Editing a minibinder against a TF-B3 domain-containing protein

Target, a TF-B3 domain-containing protein from Rubroshorea leprosula (possibly one domain of it): MASFEKELKRTDEGSMLVIPTRFARNHMRRVEGGRSENITVVDVGGSAWKFGYYVRRHRNPRPVLRSGWRRYVFEKGLKVGDRIIFERVDGFPELYRIGARRRIKLFGKEVWTDVF

Starting binder and first template: SKKTAKELPDDLLELGEEFIKKFPEYAEELFEGKAEFLEEVAEGKITREVAKERAENAIVFLKSVMKKNLNSYSPQQIQDLKDFIQLFKEIASN

The two are predicted to dock like this:
């Protein structure tokens, strides 16, 4: 499936989400170096988000979602340690879904929430 | 009315057990840590603040269950989830 999961790092809690290079290469549009393009991403509740998708031109390219990401983090209350689930919508190559899971301690052990 | 710190762990367990009667499909996930929790209670580690945190975590868990099952659960099941969330909120507000 065209998806990835990653644990939110301190930098991802901030101003940008780093996309795994393999996912970007295989499942996201090529973006000319030094340019950004908006992508549409739908959350679990059905709200649409526009993120600026940017890939730097250098030896080790780093695809990121930059513009719009901090607002998403704030509105969802995302924290370091949460897991992001990101996927391309089947049949819609320019549409994506995003969600998160959180590890919480219920009684004596930790569980992961379902996607929120 | 506020409850003592000793009463809150018992309330959490009772509420979890009532939840499982309505939603047995979550029994393993919800109670995987029950034995460790009972040890923490016996050791005096479940303070008022810890009990409130666990109630808040249960609320987060139940909200995620509700979102996952909005299209598959009946309206009564969704209402039951909302009722349990409110009951955990009462514990969390103690």
């Amino acid at each position: 499936m065209a998806s990835f999961e990653k644990e939110l790092k301190r930098t991802d809690e901030g101003s940008m989400l780093v996309i795994p290079t393999r996912f970007a290469r295989n499942h996201m549009r090529r973006v000319e170096g030094g340019r950004s393009e908006n992508i549409t991403v739908v959350d679990v509740g059905g709200s649409a988000w526009k993120f600026g998708y940017y890939v730097r031109r250098h030896r080790n390219p780093r695809p990121v979602l930059r513009s719009g990401w901090r607002r998403y983090v704030f509105e969802k209350g995302l924290k370091v340690g949460d897991r992001i689930i990101f996927e391309r919508v089947d049949g819609f190559p320019e549409l994506y879904r995003i969600g998160a899971r959180r590890r919480i301690k219920l009684f004596g052990k930790e569980v992961w929430t379902d996607v929120f | 009315s506020k409850k003592t710190a000793k009463e809150l762990p018992d309330d959490l367990l009772e509420l979890g057990e009532e939840f499982i009667k309505k939603f047995p499909e979550y029994a393993e996930e919800l109670f995987e840590g029950k034995a460790e929790f009972l040890e923490e209670v016996a050791e005096g580690k479940i303070t008022r603040e810890v009990a409130k945190e666990r109630a808040e975590n249960a609320i987060v868990f139940l909200k995620s269950v509700m979102k996952k099952n909005l299209n598959s659960y009946s309206p009564q099941q969704i209402q039951d989830l909302k009722d349990f969330i409110q009951l955990f909120k009462e514990i969390a507000s103690n």

All structures and effects on binding described here were computed predictions, not measurements.

1. The predicted effect of N57H on binding was negative. Binder Asn57, in helix 3, had rested against target Ile104 and Lys105 and hydrogen-bonded to the Lys105 backbone. With histidine, the complex could not be modelled reliably, perhaps because the ring fitted this strand less well than a small amide. The template kept Asn57.

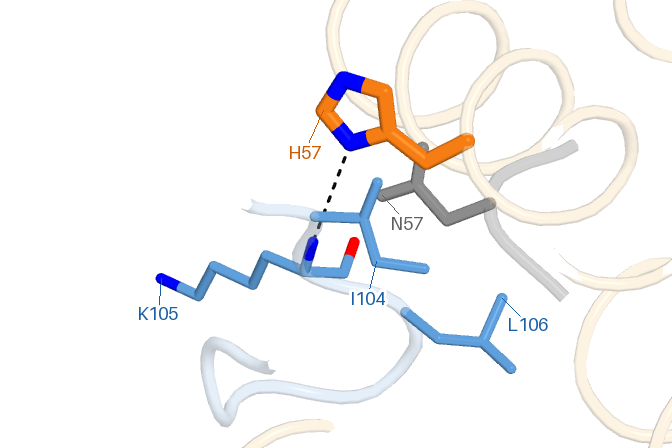
N57H beside target Ile104, Lys105 and Leu106, with the old side chain gray, the new one orange and target residues blue. These views use one predicted model apiece and draw its polar contacts as dashes; the description keeps to bonds found in a majority of the models.

2. The V60W/F61W/K68L variant was predicted to be beneficial. In the binder, Val60 had only grazed target Thr113, whereas the larger Trp60 reached target Ile104, Thr113 and Phe116. Binder Trp61 preserved the packing against target Leu106, while K68L gave up a salt bridge to target Asp114. Broader packing may have outweighed that loss, although no edit was isolated. This variant became the template.

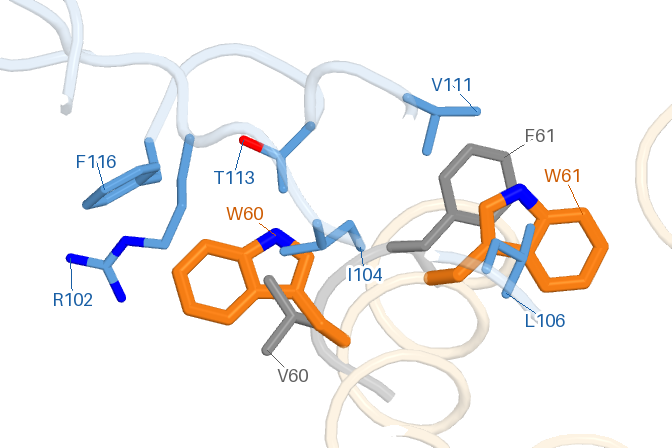
V60W and F61W with target Arg102, Ile104, Leu106, Val111, Thr113 and Phe116.

3. In short, E40G/N57Y was expected to bind far worse. It removed both the salt bridge from binder Glu40 to target Lys105 and the binder amide that had bonded to that lysine's backbone. No dependable binding arrangement emerged, and either edit could have been responsible. The template stood.

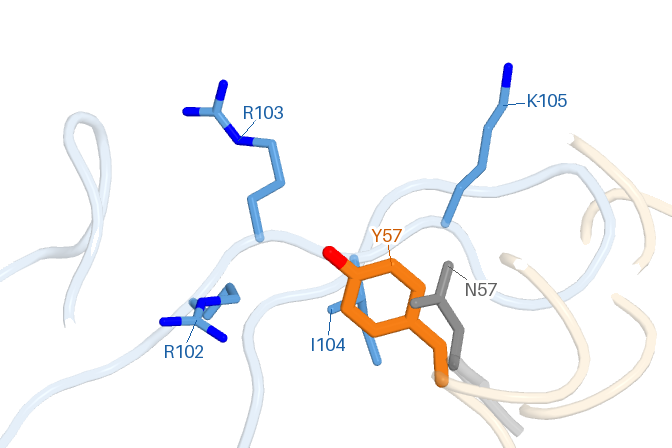
N57Y, superimposed on the template's pose, with target Arg102, Arg103, Ile104 and Lys105.

4. With G33N, modelled binding deteriorated relative to the template. Binder Gly33, in helix 2, had shared a backbone-to-backbone hydrogen bond with target Gly108. The variant's placement was uncertain, but so close an approach plausibly left little room for a side chain. Glycine was retained.

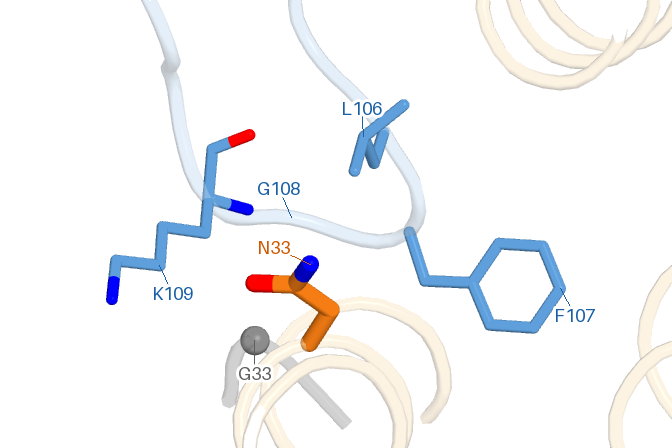
G33N beside target Leu106, Phe107, Gly108 and Lys109.

5. For the E36Q variant, binding was expected to be stronger than the template's. Binder Gln36 lay against target Gly108 just as glutamate had, and binder Lys34 gained contact with target Phe107. A neutral amide may have suited the loop backbone better than a negative charge, though the contacts did not settle this. The variant became the template.

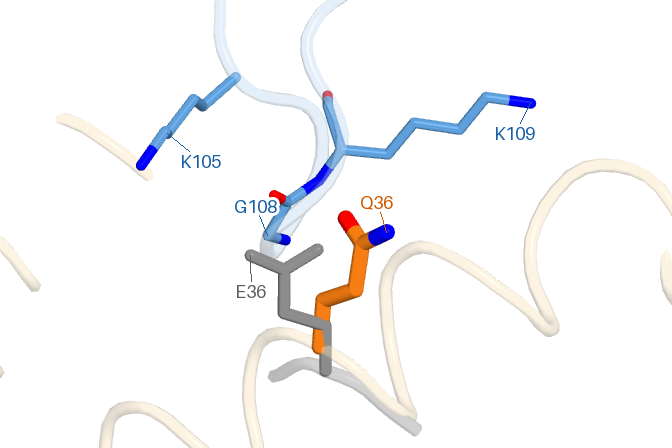
E36Q beside target Lys105, Gly108 and Lys109.

6. The computed effect of W60E/W61F was strongly unfavorable. In this template, binder Trp60 had covered target Arg102, Thr113 and Phe116, and binder Trp61 had met target Leu106. The variant could not be placed with confidence. Since the starting binder had accommodated Phe61, the new charge near target Phe116 seemed the likelier cause. Neither edit was kept.

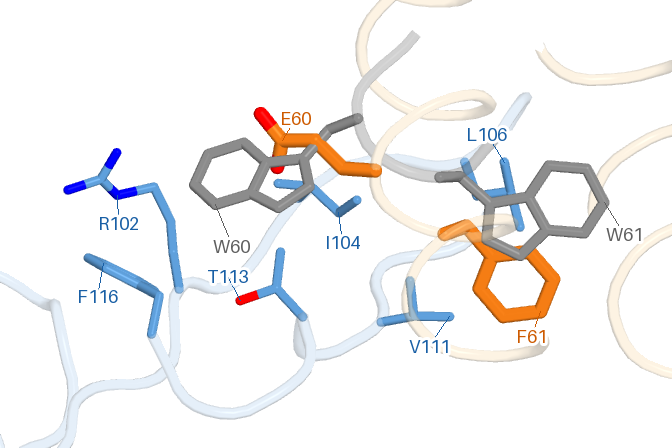
W60E/W61F with target Arg102, Ile104, Leu106, Val111, Thr113 and Phe116.

7. The predicted effect of W60V/K67Y was strongly positive. Binder Lys67 had made no lasting contact, but Tyr67 packed against target Val44, Gly45 and Phe116, and binder Val60 still reached that phenylalanine. Binder Ser64 gained a hydrogen bond to the target Asp114 backbone, while binder Leu13 and Phe31 replaced Lys34 against target Phe107. The tyrosine probably helped by covering more nonpolar surface, although the edits were not separated. This variant became the template.

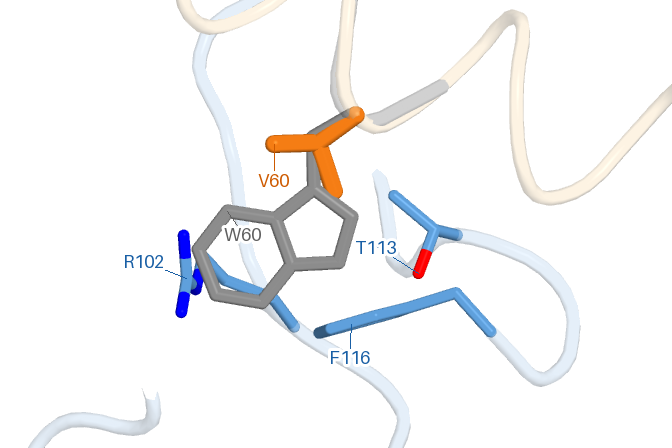
W60V with target Arg102, Thr113 and Phe116, the previous binder superimposed on the new pose.

8. The computed verdict on L30R/F31V/E32P was highly detrimental. Binder Leu30 had contacted target Leu106 and Phe107, binder Phe31 had met the same ring, and binder Glu32 had formed a salt bridge with target Lys109. No reliable complex was obtained. A charge against nonpolar residues, a smaller side chain and a helix-disrupting proline were all plausible causes. The template was unchanged.

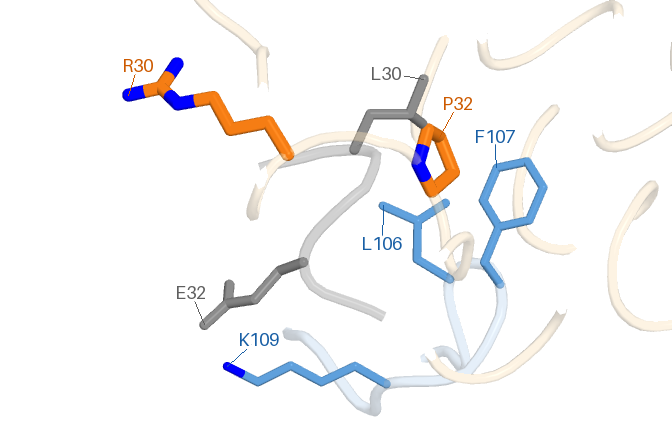
E32P and L30R, superimposed on the template's pose, with target Leu106, Phe107 and Lys109.

9. Put briefly, R54V/N57Y was predicted to bind far worse. Binder Arg54 had lain along target Lys105 and Phe107 and hydrogen-bonded to the Phe107 backbone, while binder Asn57 had bonded to the target Lys105 backbone. Replacing both anchors may explain why the variant found no convincing position. It was set aside.

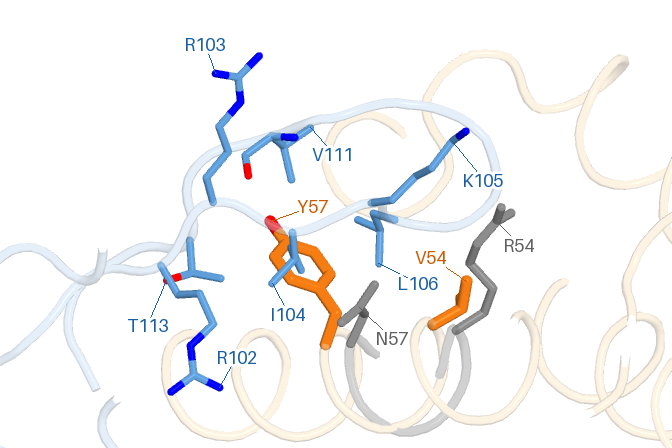
R54V/N57Y, superimposed on the template's pose, with target Arg102 through Leu106, Val111 and Thr113.

10. With F31E/I59V/L68K, predicted binding held about steady. Binder Glu31 lost the contact that phenylalanine had made with target Phe107, and position 59 made no consistent contact before or after. Where binder Leu68 had only brushed target Asp114, Lys68 formed a salt bridge and also met target Phe116. Binder Lys34 replaced Leu13 and Leu30 against target Phe107, and binder Ser64 replaced Val60 against target Phe116. Gains and losses may have cancelled. The template was retained.

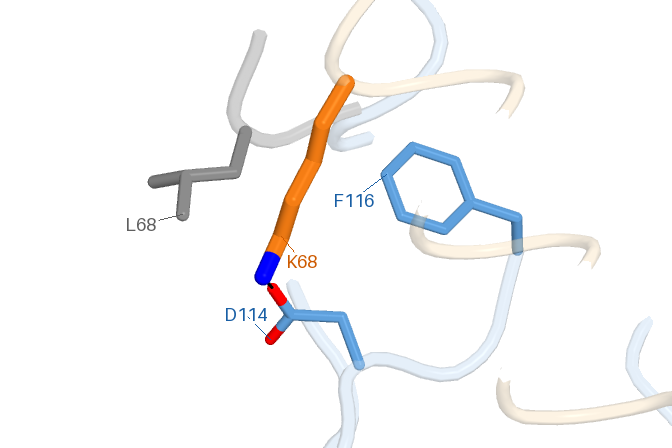
L68K beside target Asp114 and Phe116.

11. For the R54L variant, binding was expected to be far weaker than the template's. Binder Leu54 met target Val111 instead of Lys105 and Phe107, and the binder shifted. Its Leu13 left target Phe107, and its Gly33 lost the bond to target Gly108. Arginine's reach and its hydrogen bond to the target backbone apparently mattered more than any repulsion from target Lys105. The template kept Arg54.

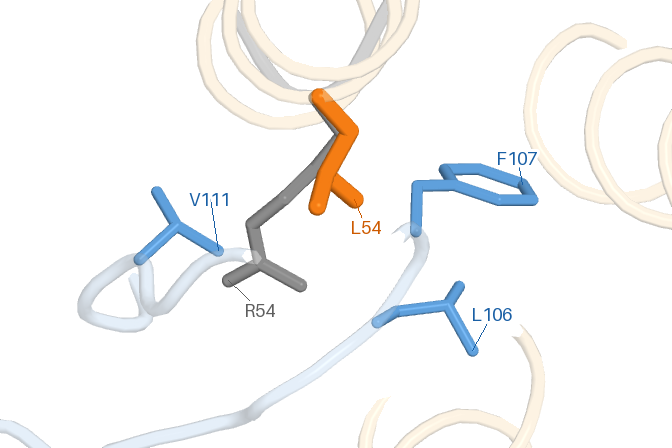
R54L with target Leu106, Phe107 and Val111, the previous binder superimposed on the new pose.

12. The modelled effect of S64D/Y67F/L68K was unfavorable. Binder Asp64 kept serine's hydrogen bond to the target Asp114 backbone but brought two negative charges together. Binder Phe67 held none of tyrosine's contacts, binder Lys68 only skimmed target Asp114, and binder Val60 parted from target Phe116. Repulsion and lost packing may both have contributed. No edit was carried forward.

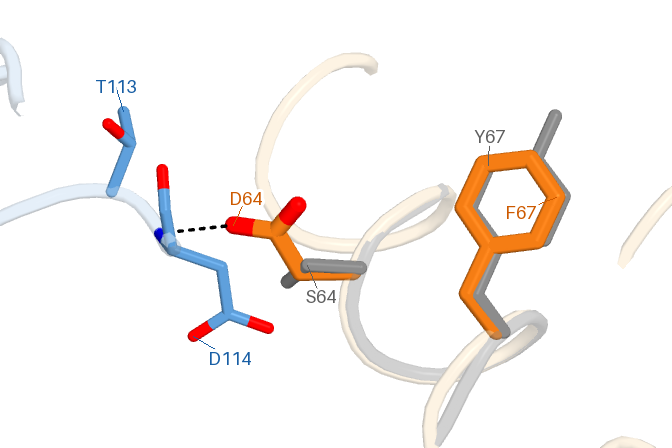
S64D and Y67F with target Thr113 and Asp114, the previous binder superimposed on the new pose.

13. The predicted effect of E29D/F37H was strongly negative. Binder Glu29 had scarcely reached target Leu106, whereas binder Phe37 had packed against target Phe107. The variant's geometry was uncertain, but a more polar ring at that hydrophobic contact seemed the likelier problem. The template stood.

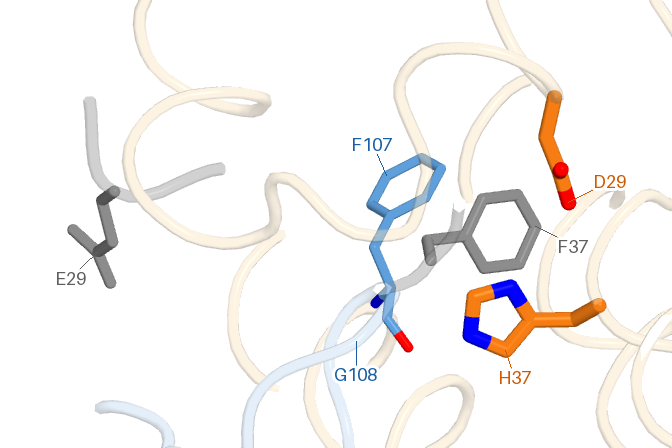
F37H and E29D, superimposed on the template's pose, with target Phe107 and Gly108.

14. The L13A variant was computed to be highly detrimental. Binder Leu13, in helix 1, had touched target Phe107, but alanine fell short. Binder Leu30 also left that ring, and binder Gly33 and Gln36 lost their contacts with target Gly108. New contacts, from binder Phe88 to the ring and from the binder Glu32 backbone to target Gly108, evidently did not compensate. Leucine was retained.

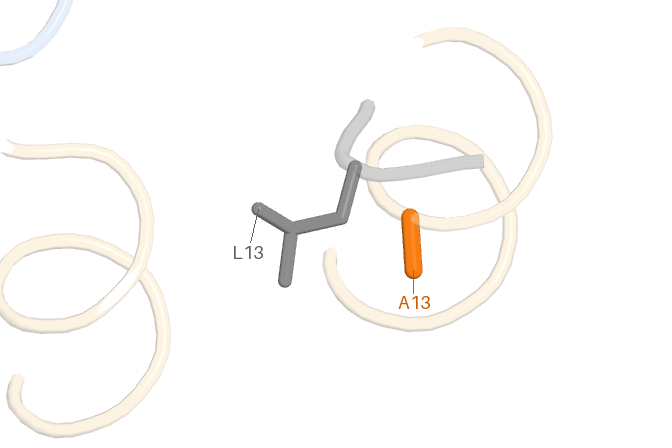
L13A, the previous binder superimposed on the new pose, with no target residue near enough to draw.

15. In brief, L30G was expected to bind far worse. Binder Gly30 only grazed target Leu106 and Phe107, which leucine had packed against, and glycine may also have loosened helix 2. Binder Gln36 gained a hydrogen bond to the target Gly108 backbone, while binder Ser64 lost its bond to target Asp114 and replaced binder Val60 against target Phe116. The template kept Leu30.

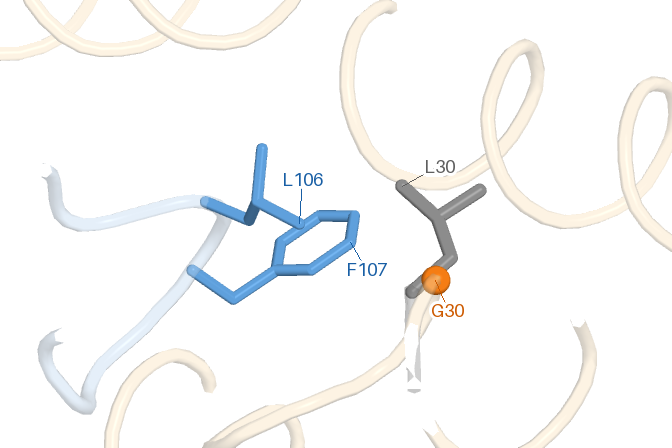
L30G beside target Leu106 and Phe107.

16. With F37S/R54F/V60D, predicted binding deteriorated sharply. The edits removed the binder's Phe37 ring and Arg54 hydrogen bond from target Phe107, and put a charge where binder Val60 had met target Phe116. No trustworthy pose resulted, and the three effects could not be separated. The template was unchanged.

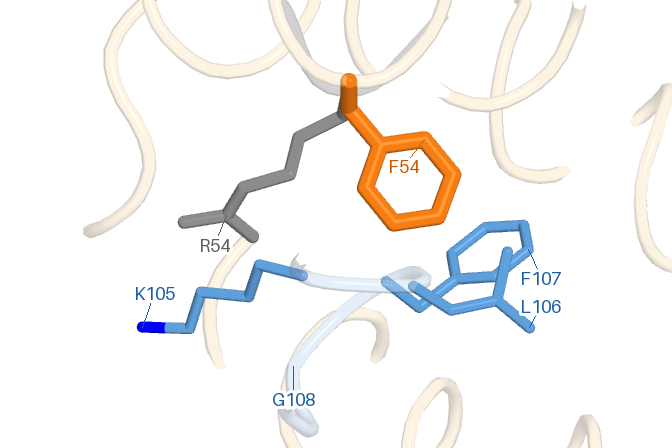
R54F, superimposed on the template's pose, with target Lys105, Leu106, Phe107 and Gly108.

The best design was variant 7, which differed from the start by E36Q/F61W/K67Y/K68L. It was predicted to bind far better than the start, with a confidently modelled interface.

Final binder: SKKTAKELPDDLLELGEEFIKKFPEYAEELFEGKAQFLEEVAEGKITREVAKERAENAIVWLKSVMYLNLNSYSPQQIQDLKDFIQLFKEIASN

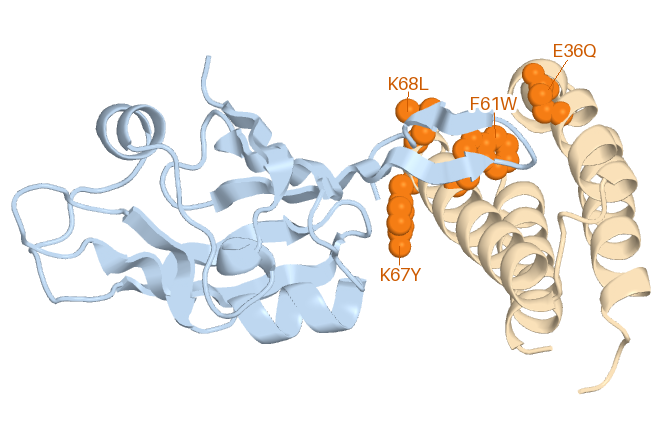
The final complex, with the target pale blue, the binder pale orange and side chains that differ from the start as orange spheres.

The predictions favored a binder that surrounded target Leu106 and Phe107 with large hydrophobic side chains: Leu13, Leu30, Phe37 and an aromatic residue at 61. Binder Phe31 appeared more replaceable, at least alongside other edits. They also favored hydrogen bonds to the target backbone from binder Gly33, Arg54, Asn57 and Ser64, together with a neutral Gln36. Binder Glu32 and Glu40 paired with target Lys109 and Lys105, respectively, and binder Val60 and Tyr67 covered target Phe116.

They disfavored shortening binder Leu13 or Leu30, enlarging Gly33, putting a ring at 57 or exchanging Arg54 for a hydrophobic residue. On the weaker evidence of combined edits, they also argued against acidic residues at binder positions 60 and 64, polar ones at 37 and proline at 32.